The target is a DUF2849 domain-containing protein from a Pseudomonadota bacterium.

Target sequence: MVPEEIPMARMVITGNRLHDGAVVWRDPDGNWSRDIADAAIYLTGGQLAKDLDAGRLEEASGLIIGVYEVEVESRDSHVAPARLRERIRAGGPTILFA

Starting antibody Fv, with heavy (HC) and light (LC) chains each numbered sequentially: VH: EVQLVESGGGLVQPGGSLRLSCAASGFTVSNYAMHWVRQAPGKGLEWVAYISLFLDIISYADSVKGRFTISADTSKNTAYLQMNSLRAEDTAVYYCARDKHDVVVTLRGGLAYWGQGTLVTVSS VL: DIQMTQSPSSLSASVGDRVTITCRASQSVSNRVAWYQQKPGKAPKLLIYSTSRLYSGVPSRFSGSRSGTDFTLTISSLQPEDFATYYCQQSDSKYPPTFGQGTKVEIK

Modelled complex:
Amino acid sequence: MVPEEIPMARMVITGNRLHDGAVVWRDPDGNWSRDIADAAIYLTGGQLAKDLDAGRLEEASGLIIGVYEVEVESRDSHVAPARLRERIRAGGPTILFA
Amino acid sequence: EVQLVESGGGLVQPGGSLRLSCAASGFTVSNYAMHWVRQAPGKGLEWVAYISLFLDIISYADSVKGRFTISADTSKNTAYLQMNSLRAEDTAVYYCARDKHDVVVTLRGGLAYWGQGTLVTVSS
Amino acid sequence: DIQMTQSPSSLSASVGDRVTITCRASQSVSNRVAWYQQKPGKAPKLLIYSTSRLYSGVPSRFSGSRSGTDFTLTISSLQPEDFATYYCQQSDSKYPPTFGQGTKVEIK
Repeated sequence: MVPEEIPMARMVITGNRLHDGAVVWRDPDGNWSRDIADAAIYLTGGQLAKDLDAGRLEEASGLIIGVYEVEVESRDSHVAPARLRERIRAGGPTILFA
Repeated sequence: EVQLVESGGGLVQPGGSLRLSCAASGFTVSNYAMHWVRQAPGKGLEWVAYISLFLDIISYADSVKGRFTISADTSKNTAYLQMNSLRAEDTAVYYCARDKHDVVVTLRGGLAYWGQGTLVTVSS
Repeated sequence: DIQMTQSPSSLSASVGDRVTITCRASQSVSNRVAWYQQKPGKAPKLLIYSTSRLYSGVPSRFSGSRSGTDFTLTISSLQPEDFATYYCQQSDSKYPPTFGQGTKVEIK
């Protein structure tokens, strides 16, 4: 049996606020911030999985939806998503959410 | 038990250099943001710099940028502040500090762990 | 850069008094505001983080709040061990971290 590998990449937890659709990031205290620089950054897959489960329970309460993990990196001395799609979602050219 | 011990302070002439050390125990410095904060005698606190080896991010206050260099050595579990071109206004007690979070890395949550400080005096 | 202006710069109070200290940010900042207590000759101690969250082991008489750009530390019933200097700090991701200039709380 081959053990499942846990990602060693630097990961954050994101979602959207239900009431306005805003992109939000889970901080170390379990709150949600619009600023990715506030995000908890996970060193291990175990803690990431635990906090993803907690965030998904919050989906059931209807406050946050679409909870998932995003890989991050350092760009120009700031935390940013590693993939272009996620960088655009986080702070690129913006269409107002209604 | 988390402990931070600063060393390397002393008396130095203007234009001189010093290297401060912050020896850490109870945690691995590469997993946390490590900060330097200073306090001039009788004055308030001033943030100086931080480093996160985990994120490969370094930041400095404008007052020290270009003169001070923050670094860390994982093999010694120690953070450093190299201070060059020292001025009288750099006279202060220098503290190293670590963020409060124990299980998840963050850059800026609040400085829960502090050393006792090391005095740097810049005087002719 | 963000200036955090504390008021008052000093105050005198008696044991049992309610004490309020305010930090005003020079422009809008995030909720990443912390409060520290410092006694002479000692390193600061964290009291409050994220504007209103009590750090572990800190007595419940300490609380933090926010209204716009004004951040407030409240001590509901001052104790003898609370005579110290208090500092706020903003750590908004967009700006270098900055401290307020401090508020000295003295015994009346």

Every structure, gain, loss and neutral effect described here is a computational estimate, not a measurement.

The first mutant, with glutamine in place of HC Asp56 and alanine in place of HC His101, is predicted to keep the affinity of the starting design. Position 56 only grazes the target with either residue, while alanine gives up the histidine's contact with target Pro28 at no evident net cost. The starting design remains the best design so far.

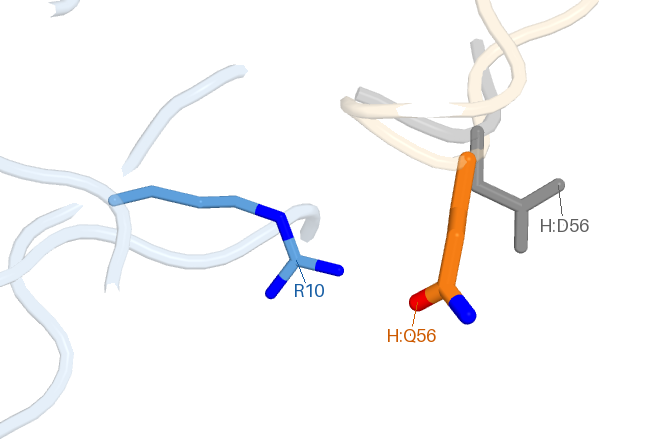
Glutamine in place of HC Asp56 near target Arg10, with the old side chain gray, the new one orange and target residues blue. Throughout, dashed lines are the polar contacts of just the one model drawn; the text counts only contacts that most of the models share.

With glutamine in place of HC Val103, the antibody is expected to bind more readily. In CDR-H3, valine only brushes target Gln47, whereas the longer glutamine rests against it. The extra reach may account for the gain, and the edit is carried forward.

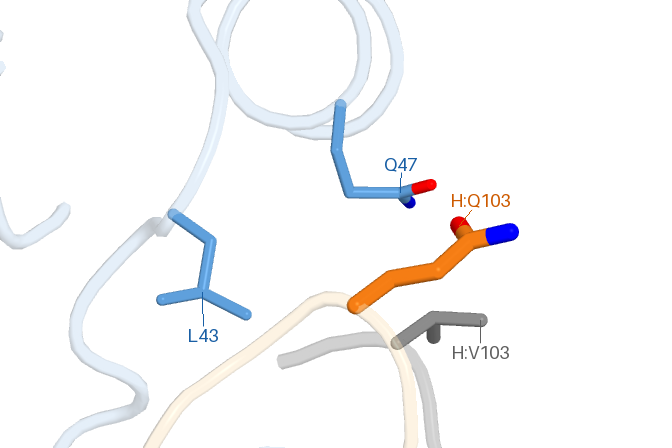
Glutamine in place of HC Val103, with target Leu43 and Gln47.

In the mutant with glutamate in place of HC Phe54 and methionine in place of HC Val104, the modelled association is weaker than in the best design so far. Glutamate forms a salt bridge with target Arg10 but loses the ring's packing against it, and methionine loses contact with target Ala40. The charge pair apparently cannot repay the lost nonpolar contact, though either edit could be responsible. Neither is kept.

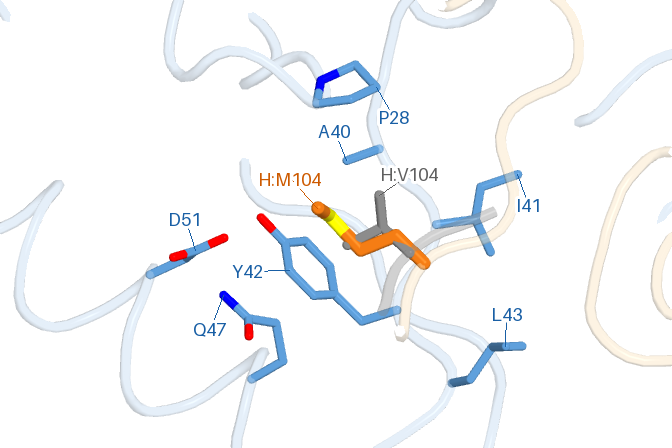
Methionine in place of HC Val104, with target Pro28, Ala40, Tyr42 and their neighbors.

Tryptophan in place of HC Asn31, together with arginine in place of HC Thr106, makes predicted binding far worse. The original residues lie against target Leu43 and Pro28, respectively. The mutant cannot be placed reliably on the target, so crowding by the larger side chains is only a guess. Both edits are dropped.

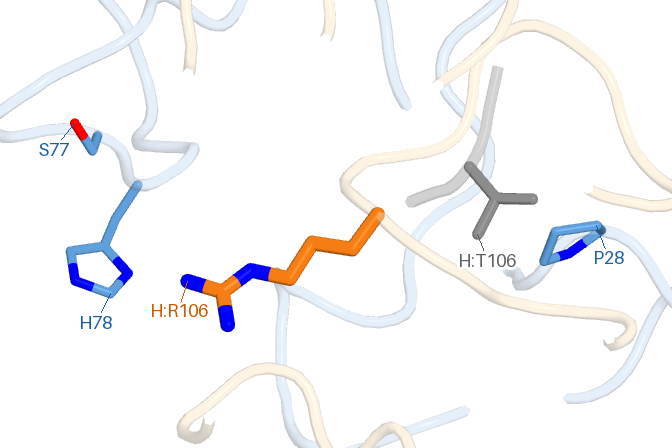
Arginine in place of HC Thr106, laid onto the earlier pose, with target Pro28, Ser77 and His78.

For aspartate in place of HC His101, the prediction is that binding improves. Both residues lie against target Pro28, but aspartate also brings a negative charge close to target Asp29, which would ordinarily be unfavorable. Some contacts elsewhere disappear too, including that of HC Gln103 with target Gln47. The contacts do not explain the gain, but this becomes the best design so far.

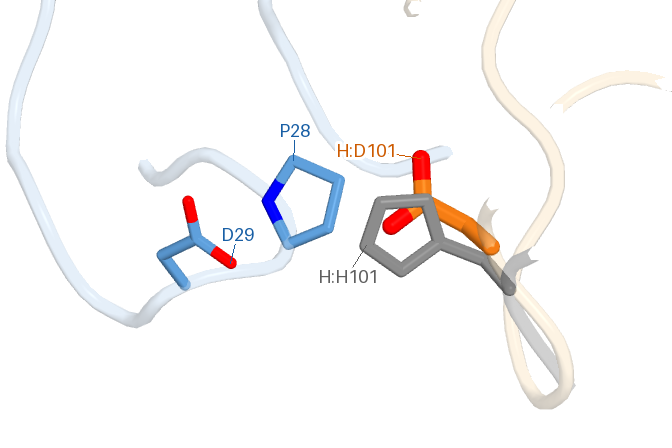
Aspartate in place of HC His101, with target Pro28 and Asp29.

The verdict on glutamate in place of HC Asp56 and histidine in place of HC Asp101 is poorer predicted binding. Glutamate reaches target Arg10 to form a salt bridge, and histidine keeps the Pro28 contact without the like-charge pairing. Both look helpful, so the loss may simply reflect undoing the previous edit. The pair is discarded.

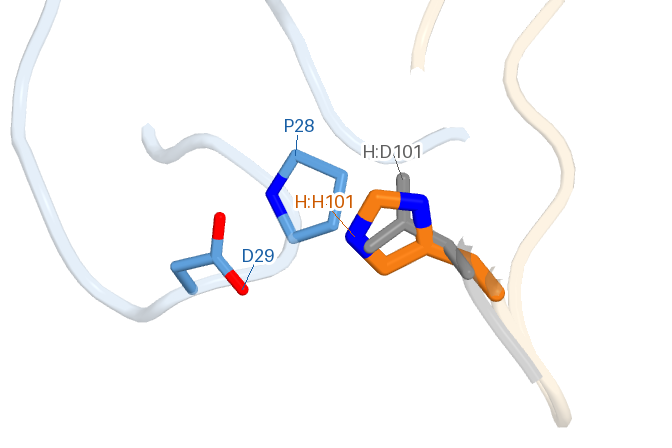
Histidine in place of HC Asp101, with target Pro28 and Asp29.

The mutant with glycine in place of HC Gln103 is predicted to roughly match the affinity of the best design so far. By now the glutamine only skims target Gln47, and glycine skims Gln47 and Leu43. There may be little side-chain contact to lose in this background. Glutamine stays.

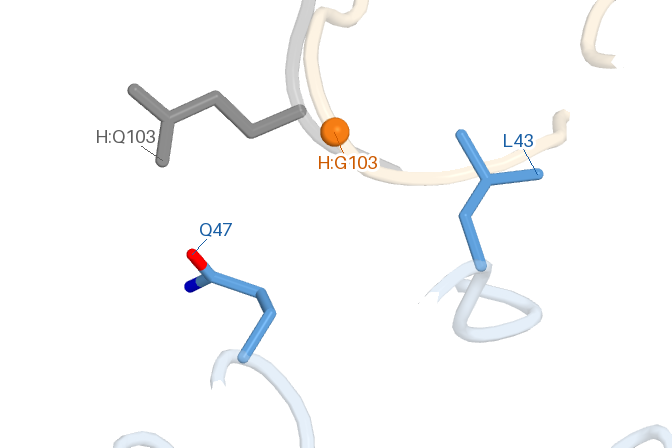
Glycine in place of HC Gln103, with target Leu43 and Gln47.

Given phenylalanine in place of HC Ala33 and leucine in place of HC Ile57, the antibody is expected to bind more readily. Position 33 has no lasting target contact either way, and leucine covers target Ser74 and Ser77 as isoleucine does. New hydrogen bonds appear elsewhere: a backbone bond between HC Leu55 and target Ser74, and bonds from HC Thr106 to the backbone of target Asp38 and Ala39. The benefit may therefore be indirect, through the seating of the loops. Both edits are carried forward, and neither can be credited alone.

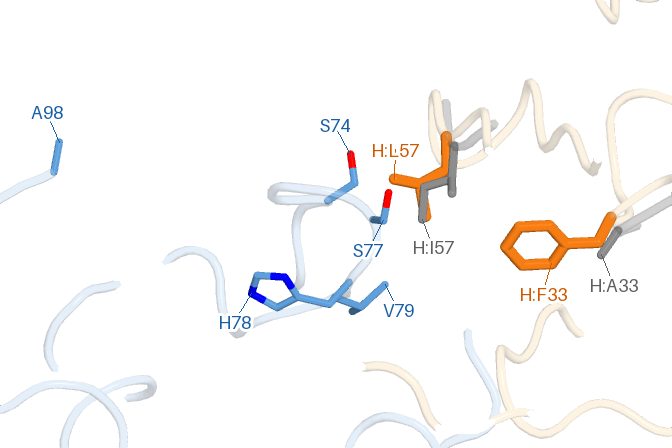
Leucine in place of HC Ile57 and phenylalanine in place of HC Ala33, with target Ser74, Ser77, His78, Val79 and Ala98.

With phenylalanine in place of HC Tyr50 and leucine in place of LC Tyr49, the modelled association is weaker. HC position 50 makes no persistent contact before or after. The LC framework tyrosine, however, lies against target Asp29 and hydrogen-bonds to it, and leucine does neither. That is the likelier cause, and both tyrosines stay.

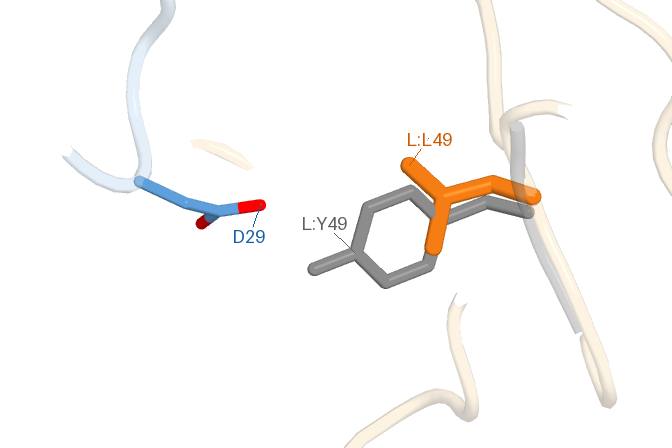
Leucine in place of LC Tyr49, with target Asp29.

Histidine in place of HC Asp101, this time alone, makes predicted binding worse. Histidine keeps the Pro28 contact and gains a hydrogen bond to target Asp29. Meanwhile HC Thr106 loses its bonds to the target backbone, and HC Leu107 leaves target Ala37. Aspartate, which is retained, may favor a better CDR-H3 conformation despite its awkward neighbor.

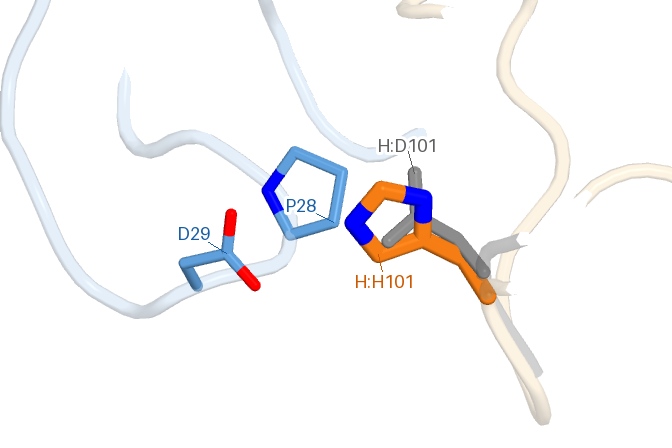
Histidine in place of HC Asp101, beside target Pro28 and Asp29.

For leucine in place of HC Tyr32, the prediction is that binding holds about level. This CDR-H1 tyrosine has no consistent target contact here, and leucine only brushes target Leu43, probably too lightly to matter. The edit is not adopted.

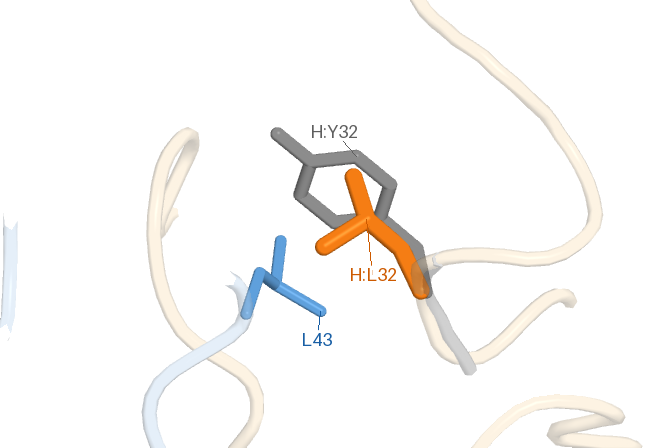
Leucine in place of HC Tyr32, with target Leu43.

The result for phenylalanine in place of HC Leu107 is much poorer predicted binding. Both side chains rest on target Ala37 and Val79, but in the mutant HC Thr106 loses its bonds to the target backbone and HC Arg108 loses its salt bridge with target Asp27. The larger, rigid ring probably displaces its neighbors in the loop. Leucine stays.

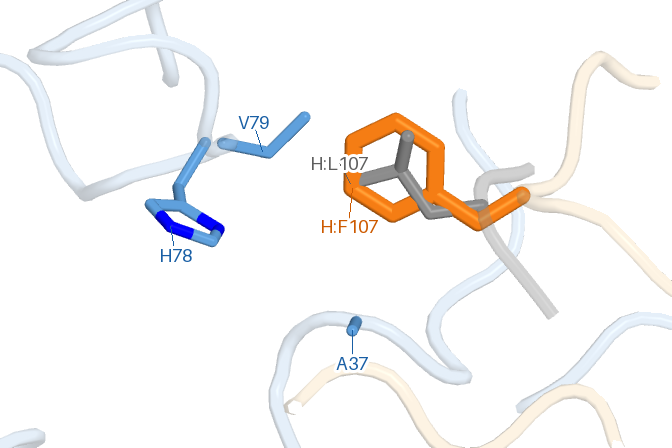
Phenylalanine in place of HC Leu107, with target Ala37, His78 and Val79.

The mutant with aspartate in place of LC Tyr49 is predicted to lose a great deal of affinity. A hydrogen bond and packing against target Asp29 give way to two negative charges close together, and HC Leu107 and Arg108 also lose contacts. Repulsion probably compounds the loss of the tyrosine, so the tolerance for aspartate at HC position 101 does not extend here. The edit is rejected.

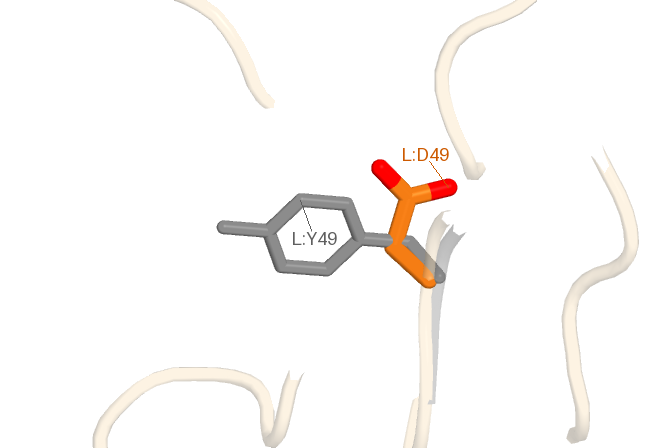
Aspartate in place of LC Tyr49, with the old binder laid onto the new pose and no target residue near enough to draw.

With serine in place of HC Asn31 and leucine in place of HC Phe54, the antibody is expected to bind less readily. Serine preserves the contact with target Leu43. Leucine keeps the backbone hydrogen bond and packing with target Arg10 but no longer reaches Leu43. This suggests that the broad ring is useful for spanning both, although the edits are not separated. Neither is kept.

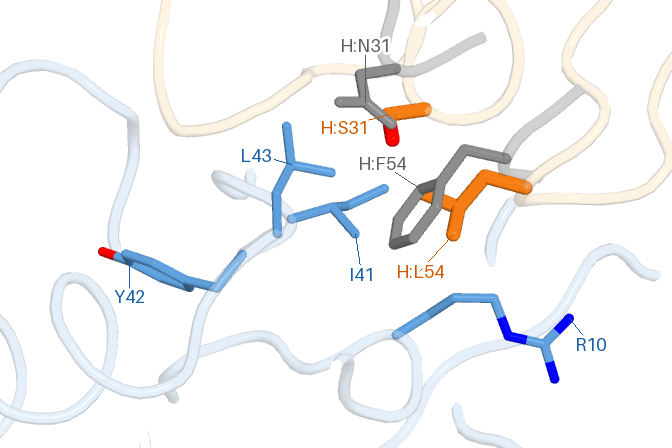
Leucine in place of HC Phe54 and serine in place of HC Asn31, with target Arg10, Ile41, Tyr42 and Leu43.

In the mutant with glycine in place of HC Leu55 and lysine in place of HC Arg108, the modelled association is far weaker. Leucine lies against target Arg10 and Ile41, while arginine rests on Pro28 and forms salt bridges with Asp27 and Asp29. Neither replacement holds a contact, even though lysine keeps the positive charge. The pose shifts, and HC Phe54 loses its hydrogen bond to Arg10. Two anchors seem to go at once, so the blame cannot be divided. Both edits are dropped.

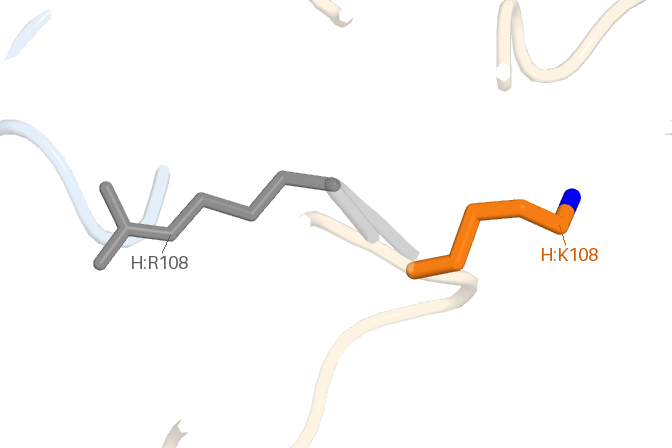
Lysine in place of HC Arg108, with the old binder laid onto the new pose and no target residue near enough to draw.

Leucine in place of HC Asn31, together with serine in place of HC Gly110, makes predicted binding better. Leucine keeps the contact with target Leu43 and adds Pro7, both nonpolar partners that suit it. Position 110 stays out of steady contact. HC Gln103 gains a backbone-to-backbone hydrogen bond with Leu43, and HC Thr106 bonds to the backbone of target Ala37, although HC Arg108 leaves Asp27, Pro28 and Asp29. Leucine offers the more visible explanation, but serine could act through loop shape. Both edits are carried forward.

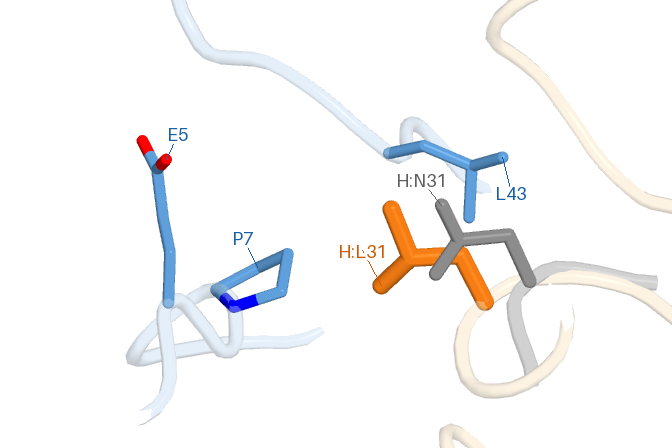
Leucine in place of HC Asn31, with target Glu5, Pro7 and Leu43.

For methionine in place of HC Tyr32 and arginine in place of HC Leu55, the prediction is that binding worsens sharply. The tyrosine now rests on target Leu43 and the leucine on Arg10 and Ile41, and neither replacement maintains contact. HC Phe54 again loses its bond to Arg10. A positive side chain plausibly suits a site beside Arg10 poorly, but methionine may share the blame. The mutant is discarded.

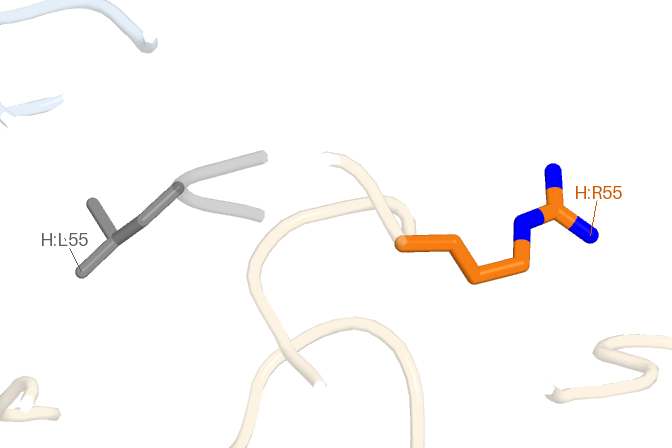
Arginine in place of HC Leu55, with the old binder laid onto the new pose and no target residue near enough to draw.

The best design overall carries HC Leu31, Phe33, Leu57, Asp101, Gln103 and Ser110, with the LC unchanged. It is predicted to bind far better than the starting design, and its interface is modelled with confidence.

Final sequence: VH: EVQLVESGGGLVQPGGSLRLSCAASGFTVSLYFMHWVRQAPGKGLEWVAYISLFLDLISYADSVKGRFTISADTSKNTAYLQMNSLRAEDTAVYYCARDKDDQVVTLRGSLAYWGQGTLVTVSS VL: DIQMTQSPSSLSASVGDRVTITCRASQSVSNRVAWYQQKPGKAPKLLIYSTSRLYSGVPSRFSGSRSGTDFTLTISSLQPEDFATYYCQQSDSKYPPTFGQGTKVEIK

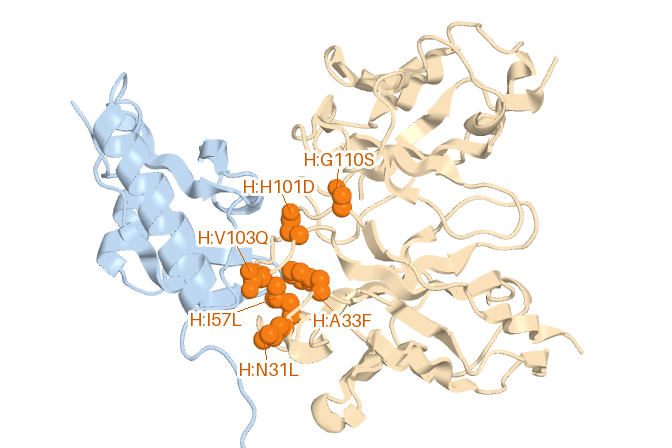
The final complex, with the target pale blue, the binder pale orange and side chains that differ from the start as orange spheres.

The predictions favor nonpolar cover for target Pro7, Arg10, Ile41 and Leu43, supplied by an aromatic ring at HC 54 and leucines at HC 31 and 55. Mutants that offer Arg10 a salt bridge show no advantage, and both that replace HC Leu55 fare very badly, though all carry a second edit.

In CDR-H3, they favor backbone pairing of HC Gln103 and Val105 with target Leu43 and Ile41, valine at 104 against Pro28, Ala40 and Tyr42, and a small hydrogen-bonding threonine at 106 along the backbone of Ala37 to Ala39. Position 107 prefers leucine to phenylalanine, and position 101 prefers aspartate to histidine for reasons the contacts leave uncertain.

The target's acidic residues are met by positive or hydrogen-bonding partners: HC Lys100 and LC Tyr49 at Asp29, HC Arg108 at Asp35 and Asp38, and LC Arg32 at Asp27 and Asp38. The predictions argue against an acid at LC 49, added bulk at HC 106 and 107, and any edit that gains a local contact while loosening the loops' hydrogen bonds to the target backbone.